The surface covered by the binder was a patch of strands bearing several arginines, bordered by loops with acidic, basic and nonpolar side chains. It belonged to a bacterial glycosyl hydrolase family 59 C-terminal lectin domain-containing protein, against which a 68-residue minibinder laid two helices.

Target sequence: MLRAALAAAALACAGLSASTAGEAVMIAIDRMSIGSPPAGFTFARTGSGAEGDWIVVADPTTKAGRAIEQRSADRTDYRFPLAIHENFSAKDLVMQIRFKPVAGRIDQAGGIVVRLADPDNHYVARANALEHNVRFYRVVAGRRQQLGTSNIRVTSNEWHILALRAEGDRFTVSYDGAALFEVKDDTFSDAGGVALWTKADSVTRFDQVTITALP

Starting binder sequence: DQKERNNATDNALDDAVEALDYLIYELKKGGGGDDHPIIVRLHALYDEHQAEQKRVSDDEHAREMAAR

Modelled complex:
């Protein structure tokens, strides 16, 4: 009783405030209004084309009955919608998403952005259900460079877990509970923001978004 | 052997598609539009690649269903 109440209060507070160093941030999707943009996020785009259309939708296959969806299916080349978590910055962290690739003919991708300096400068890990791979990139002045890849089946219309651990100059990408690869890169060594990410005409749902700043 | 070669070819095609995506973006920044002859040809290659990926995925699914 008491511990459950304290945990709920802590989650509510963490969902509203900028995270302090060393504390977990749990995105409280269950408290967001269906039909509205997800509270606590601002929206941007790498490349060109329309910004994303980020909205909270009903989804009975989630624990909370809700998910964050990027639903803009703009097919413009080199288009990467971002949903940036407000008032958060960390250098070393673990970010995890549960994501579902719902639709897309060009791509069916969902991803995690860390050390976001701005929409054109960050790291991204993403899974793609049309390519059947998980890849890690650095984005420098808007140009994406692949740093790591693993071929693995990514099924459409099913929930998957993608995680990215950033610690110093080392990055570990995990998928459905298994570490896939680790890369070393020192391009972005400063603390930065985090974001949800999609590509091109991907319609992607996200739930169970967690961010843990590391000491 | 044939499965390993097909995987390497699929990776190379995926890498090429990623490079083409960026090139189209840069051409448009330089004043090109979707009707630019190079962009039209690159879009056709892009569409062909997506259609091939779908055929491969459909064939794998069909083999999985037949194995059941």
């Amino acid at each position: 009783m008491l511990r459950a109440a304290l945990a709920a209060a802590a989650l509510a507070c963490a969902g509203l405030s900028a995270s302090t160093a060393g504390e977990a941030v749990m995105i409280a999707i269950d408290r967001m209004s269906i039909g509205s943009p997800p509270a606590g996020f601002t929206f941007a785009r790498t490349g060109s084309g329309a910004e994303g259309d980020w909205i909270v939708v009903a989804d009975p296959t989630t624990k909370a009955g809700r998910a964050i969806e990027q639903r803009s299916a703009d097919r413009t080349d080199y288009r990467f919608p971002l949903a940036i978590h407000e008032n958060f910055s960390a250098k070393d962290l673990v970010m995890q998403i549960r994501f579902k690739p719902v639709a897309g003919r060009i791509d069916q991708a969902g991803g995690i952005v860390v050390r976001l300096a701005d929409p054109d400068n960050h790291y991204v890990a993403r899974a793609n259900a049309l390519e059947h791979n998980v890849r890690f990139y650095r984005v420098v002045a808007g140009r994406r460079q692949q740093l790591g890849t693993s071929n693995i089946r990514v099924t459409s219309n099913e929930w998957h877990i993608l995680a990215l651990r950033a610690e110093g100059d080392r990055f570990t990408v995990s998928y459905d509970g298994a570490a896939l690869f680790e890369v070393k890169d020192d391009t972005f060594s400063d603390a930065g923001g985090v974001a949800l990410w999609t590509k091109a005409d991907s319609v992607t749902r996200f739930d169970q978004v967690t961010i843990t700043a590391l000491p | 052997d044939q499965k390993e070669r097909n995987n390497a070819t699929d990776n190379a095609l995926d890498d090429a598609v990623e490079a083409l995506d960026y090139l189209i973006y840069e051409l448009k920044k330089g004043g090109g539009g979707d009707d630019h002859p190079i962009i039209v040809r690159l879009h056709a290659l892009y569409d062909e690649h997506q259609a091939e990926q779908k055929r491969v995925s459909d064939d794998e699914h069909a083999r999985e269903m037949a194995a059941r």

All structures and binding outcomes were computed, reflecting the predicted quality of the interface without support from experiment. Each variant was made from the current lead, initially the starting design, and compared with it.

The Asp21Tyr variant had far lower predicted affinity than the current lead. On the binder's first helix, Asp21 had formed a salt bridge with target Lys199 and rested against target Tyr78, hydrogen bonding to its backbone, despite the nearby negative charge of target Asp77. The variant could not be placed reliably, but lost charge pairing and added bulk were plausible causes.

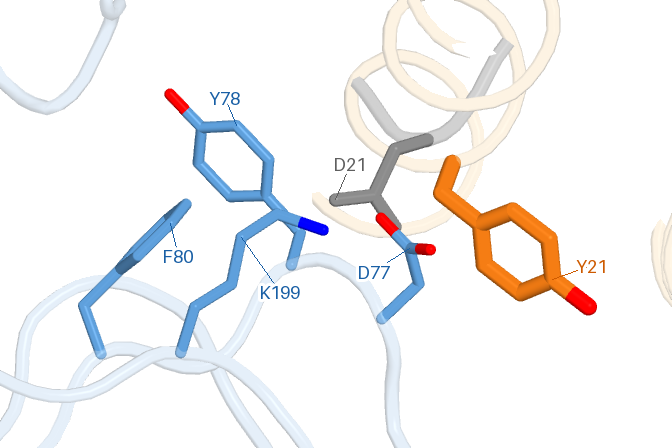
Asp21Tyr, with the old side chain in gray, the new one in orange, and target Asp77, Tyr78, Phe80 and Lys199 in blue. In every panel, a dashed line is a polar contact in that particular model; only those that persist from model to model count as bonds in the text.

For His43Asn with Glu64Pro, the computed change in binding was a large decrease. On the second helix, His43 had hydrogen bonded to target Asp77, and Glu64 had paired with target Arg153. No dependable complex emerged. Asparagine might have fallen short of its partner, and proline removed a charge and could have distorted the helix, but their effects were not separable.

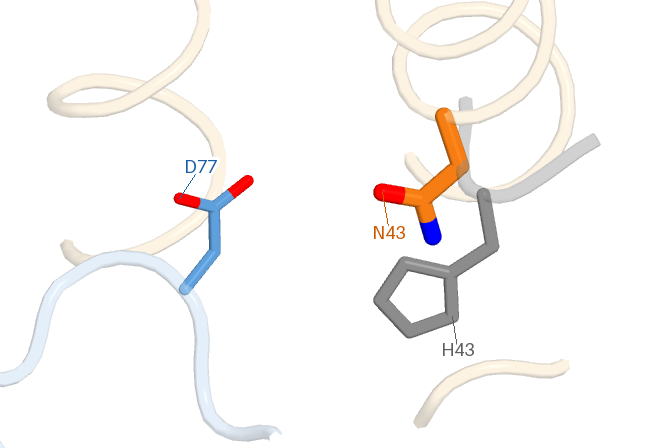
His43Asn beside target Asp77.

The prediction for Asp21Ile was a loss of binding. Isoleucine offered neither a charge for target Lys199 nor a side-chain hydrogen bond for the backbone of target Tyr78. The binding geometry was uncertain, but these polar contacts seemed to outweigh any repulsion from target Asp77.

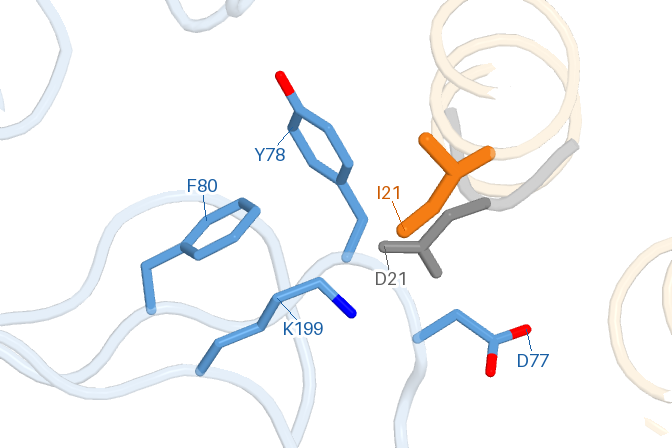
Asp21Ile among target Asp77, Tyr78, Phe80 and Lys199.

When Asn11Ser and Tyr22Asp were introduced into the first helix, predicted binding declined. Asn11 had hydrogen bonded to target Asn151, while Tyr22 had lain against target Tyr78 and Arg143. Shorter side chains could have weakened either contact, although the model gave no trustworthy arrangement and neither substitution was tested alone.

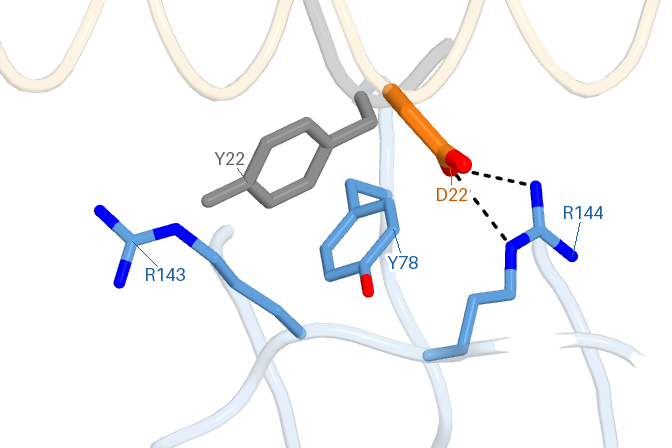
Tyr22Asp with target Tyr78, Arg143 and Arg144.

Asp21Lys yielded a binder predicted to be looser than the current lead. Reversing the charge presumably turned the salt bridge with target Lys199 into a repulsion, which any attraction to target Asp77 failed to repay. The position of the lysine itself remained uncertain.

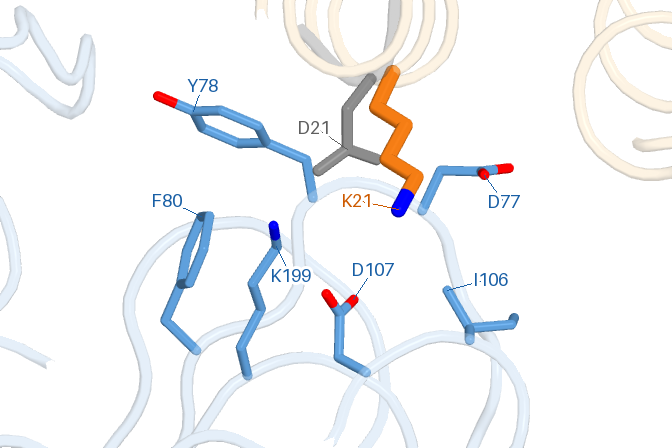
Asp21Lys with target residues including Asp77, Tyr78, Asp107 and Lys199.

Introducing Tyr22Phe left predicted affinity about the same. Phenylalanine lay against target Tyr78 and Arg143 just as tyrosine had, suggesting that the hydroxyl added little to this first-helix contact. The starting design remained the current lead.

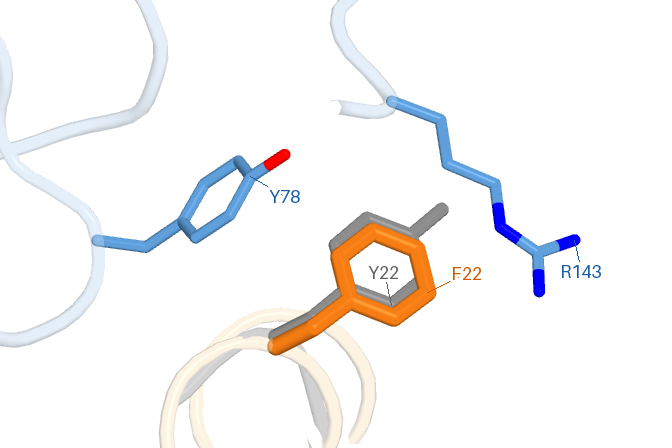
Tyr22Phe beside target Tyr78 and Arg143.

The variant combining Asp14Gln and Gln50Arg had higher predicted affinity and became the current lead. On the first helix, Gln14 kept contact with target Glu131 while removing a negative charge from beside it. On the second, Arg50 preserved the packing and backbone hydrogen bond with target Ile106 and added a salt bridge to target Asp107, though it approached the positive Lys199. Either substitution, or both, could have improved the match of charges.

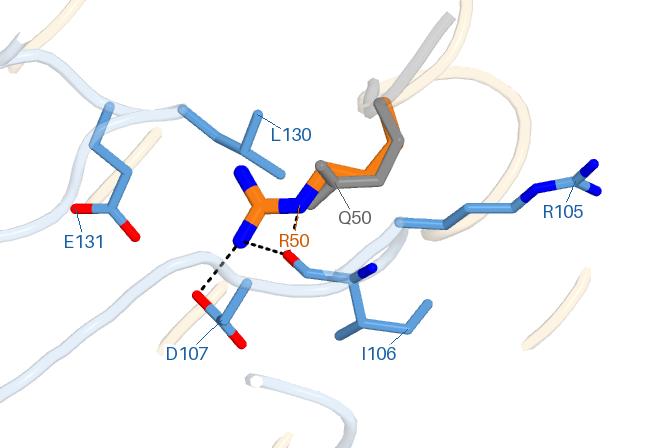
Gln50Arg with target Arg105, Ile106, Asp107, Leu130 and Glu131.

For Asp15Gln, the computed change in binding was a decrease. Asp15, on the first helix, had made a salt bridge with target Arg135 and a hydrogen bond with target Gln146, whereas glutamine only grazed Gln146. Other contacts shifted too: binder Asn11 and Asp21 lost hydrogen bonds, while binder Tyr46 gained one to target Lys199. The site appeared to favor a negative charge opposite Arg135.

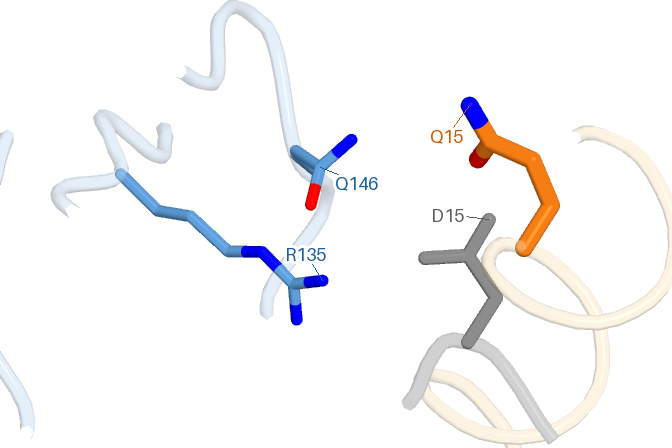
Asp15Gln beside target Arg135 and Gln146.

The prediction for Gln53His was a large gain in binding, and the substitution was carried forward. Gln53, on the second helix, had scarcely reached target Leu130 and Glu131, but the histidine ring settled against Glu131. Binder Asn7 and Gln14 gained hydrogen bonds to target Asn151 and Glu131, respectively, while binder Asp15 lost its bond to Gln146. The ring may have helped seat both helices, since its own contact seemed modest for so large an effect.

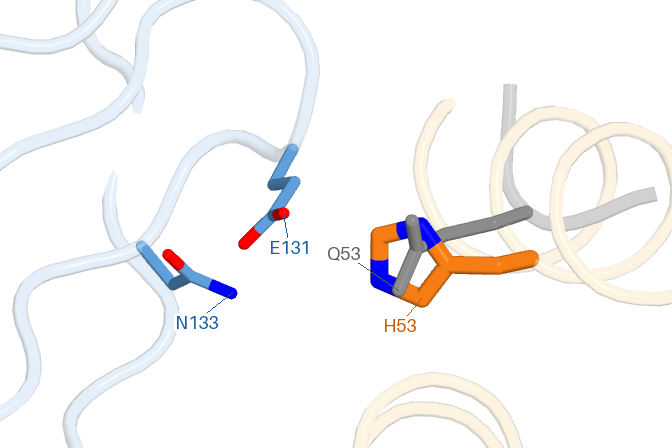
Gln53His with target Glu131 and Asn133, the old binder superimposed on the new pose.

When Asp21Phe was introduced into the current lead, predicted binding declined sharply. No reliable complex was obtained. Like tyrosine, phenylalanine could not reproduce the aspartate's salt bridge to target Lys199, and the severe result with both rings suggested that bulk beside target Tyr78 carried a further cost.

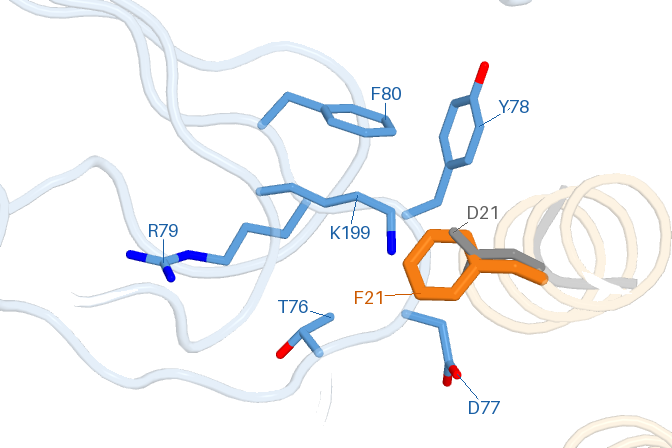
Asp21Phe superimposed on the earlier design's pose, with target residues including Asp77, Tyr78, Phe80 and Lys199.

Tyr22Ile yielded a binder expected to be far looser. The model could not settle on a placement, so the fate of the packing against target Tyr78 and Arg143 was unknown. Isoleucine branches next to the backbone, which may have suited both the contact and the helix poorly.

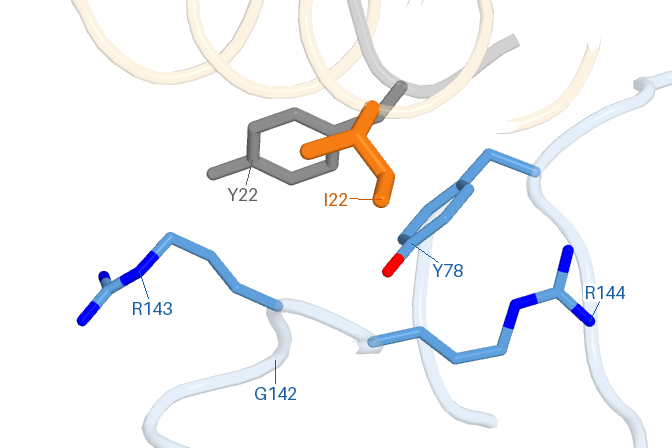
Tyr22Ile with target Tyr78, Gly142, Arg143 and Arg144.

Introducing Glu18Ile greatly decreased predicted affinity. From the first helix, Glu18 had formed salt bridges with target Arg126, Arg135 and Arg144 and a hydrogen bond with target Tyr137. The variant had no credible bound arrangement, probably because a hydrocarbon side chain left this arginine cluster without its central partner.

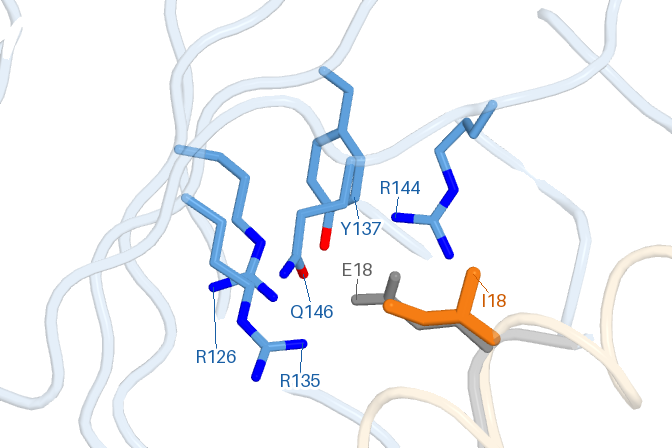
Glu18Ile among target Arg126, Arg135, Tyr137, Arg144 and Gln146.

The Asp10Leu variant had higher predicted affinity and became the current lead. Asp10, on the first helix, had only brushed target Asn151, whereas leucine packed against it. The added contact, perhaps aided by leucine's preference for helices, offered a likely explanation.

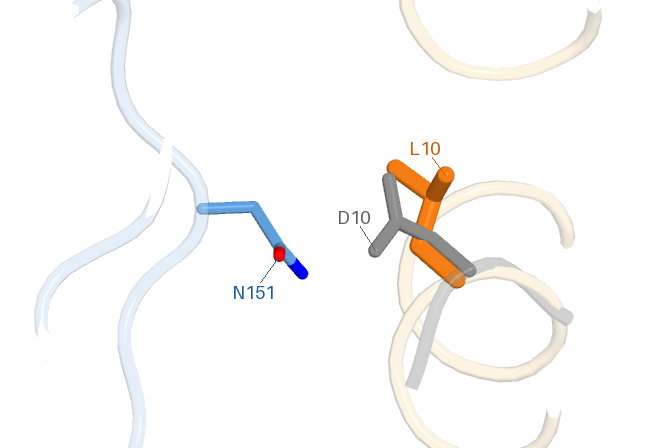
Asp10Leu beside target Asn151.

For Asn7Gly with Tyr46Arg, the computed change in binding was negligible, and neither was kept. Glycine gave up the first helix's Asn7 hydrogen bond to target Asn151. On the second helix, Arg46 replaced marginal contacts to target Ile106 and Lys199 with a salt bridge to target Asp77. Binder Asp21 also lost its contacts with target Tyr78 and its proximity to Asp77, so gains and losses may have cancelled.

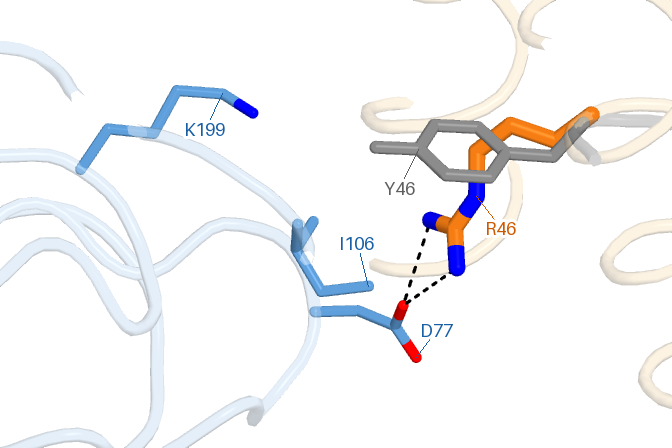
Tyr46Arg with target Asp77, Ile106 and Lys199.

The prediction for His61Tyr was essentially no change in binding. Late in the second helix, either ring rested against target Arg153, apparently supplying a similar flat surface. The current lead retained histidine.

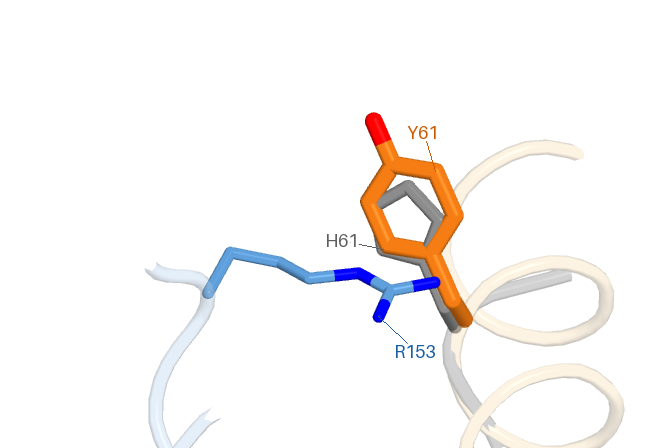
His61Tyr beside target Arg153.

When Tyr25Asn and His53Glu were introduced, predicted binding declined. Tyr25, on the first helix, had covered target Gly47, Ser48 and Tyr78; asparagine hydrogen bonded to Ser48 but packed only against Tyr78. Glu53 still touched target Glu131, now setting acid beside acid. Around target Asp77, binder Ile24 and Lys28 lost contacts while Asp21 and Tyr46 gained them. Reduced packing, charge repulsion or both could have been responsible.

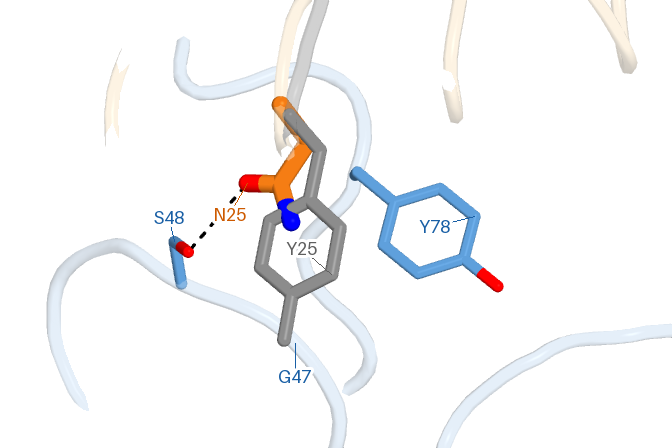
Tyr25Asn with target Gly47, Ser48 and Tyr78.

Asn7Thr with Tyr22Leu yielded a binder predicted to be about equivalent to the current lead, which stayed in place. Threonine lost the hydrogen bond to target Asn151, while leucine maintained the packing against target Tyr78 and Arg143. Binder Glu26 gained a salt bridge to Arg143, and binder Glu18 packed against target Arg144. In this combination, at least, position 22 did not need an aromatic ring.

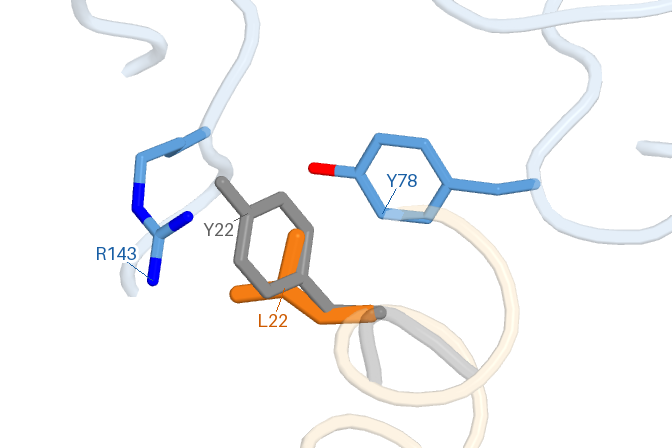
Tyr22Leu beside target Tyr78 and Arg143.

The best design overall carried Asp10Leu, Asp14Gln, Gln50Arg and Gln53His. It had a confidently modelled interface and was predicted to bind far better than the starting design.

Final binder sequence: DQKERNNATLNALQDAVEALDYLIYELKKGGGGDDHPIIVRLHALYDEHRAEHKRVSDDEHAREMAAR

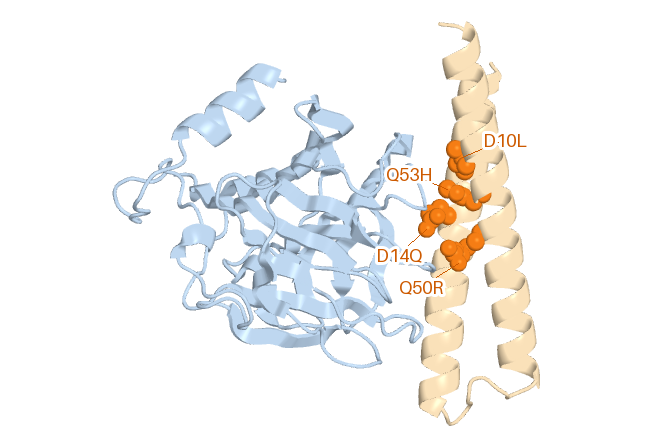
The whole final complex, with the target in pale blue, the binder in pale orange and the side chains that differ from the start as orange spheres.

On the binder's first helix, the predictions favored acids facing the target's positive groups: Asp15 at Arg135, Glu18 at Arg126 and Arg135, and Asp21 at Lys199 and the Tyr78 backbone. They also favored side chains able to pack, with leucine at position 10 against target Asn151 and tyrosine, phenylalanine or probably leucine at position 22 against target Tyr78 and Arg143. Neutral Gln14 beside target Glu131 and broad Tyr25 over the target's loops were supported only by paired substitutions.

On the second helix, the clearest preference was for histidine at position 53, against target Glu131. Binder His43 at target Asp77 and binder Arg50 also rested on paired evidence; in the final model, Arg50 hydrogen bonded to the backbone of target Arg105 and Ile106 without its earlier salt bridge. Binder positions 7, 46 and 61 appeared tolerant of the substitutions tried.

The predictions argued against removing the acids at binder positions 15, 18 and 21, especially for isoleucine at 18 or an aromatic ring at 21, and against isoleucine at 22. Less certainly, they disfavored acids at positions 14 and 53 beside target Glu131, aspartate at 22, and proline within the second helix.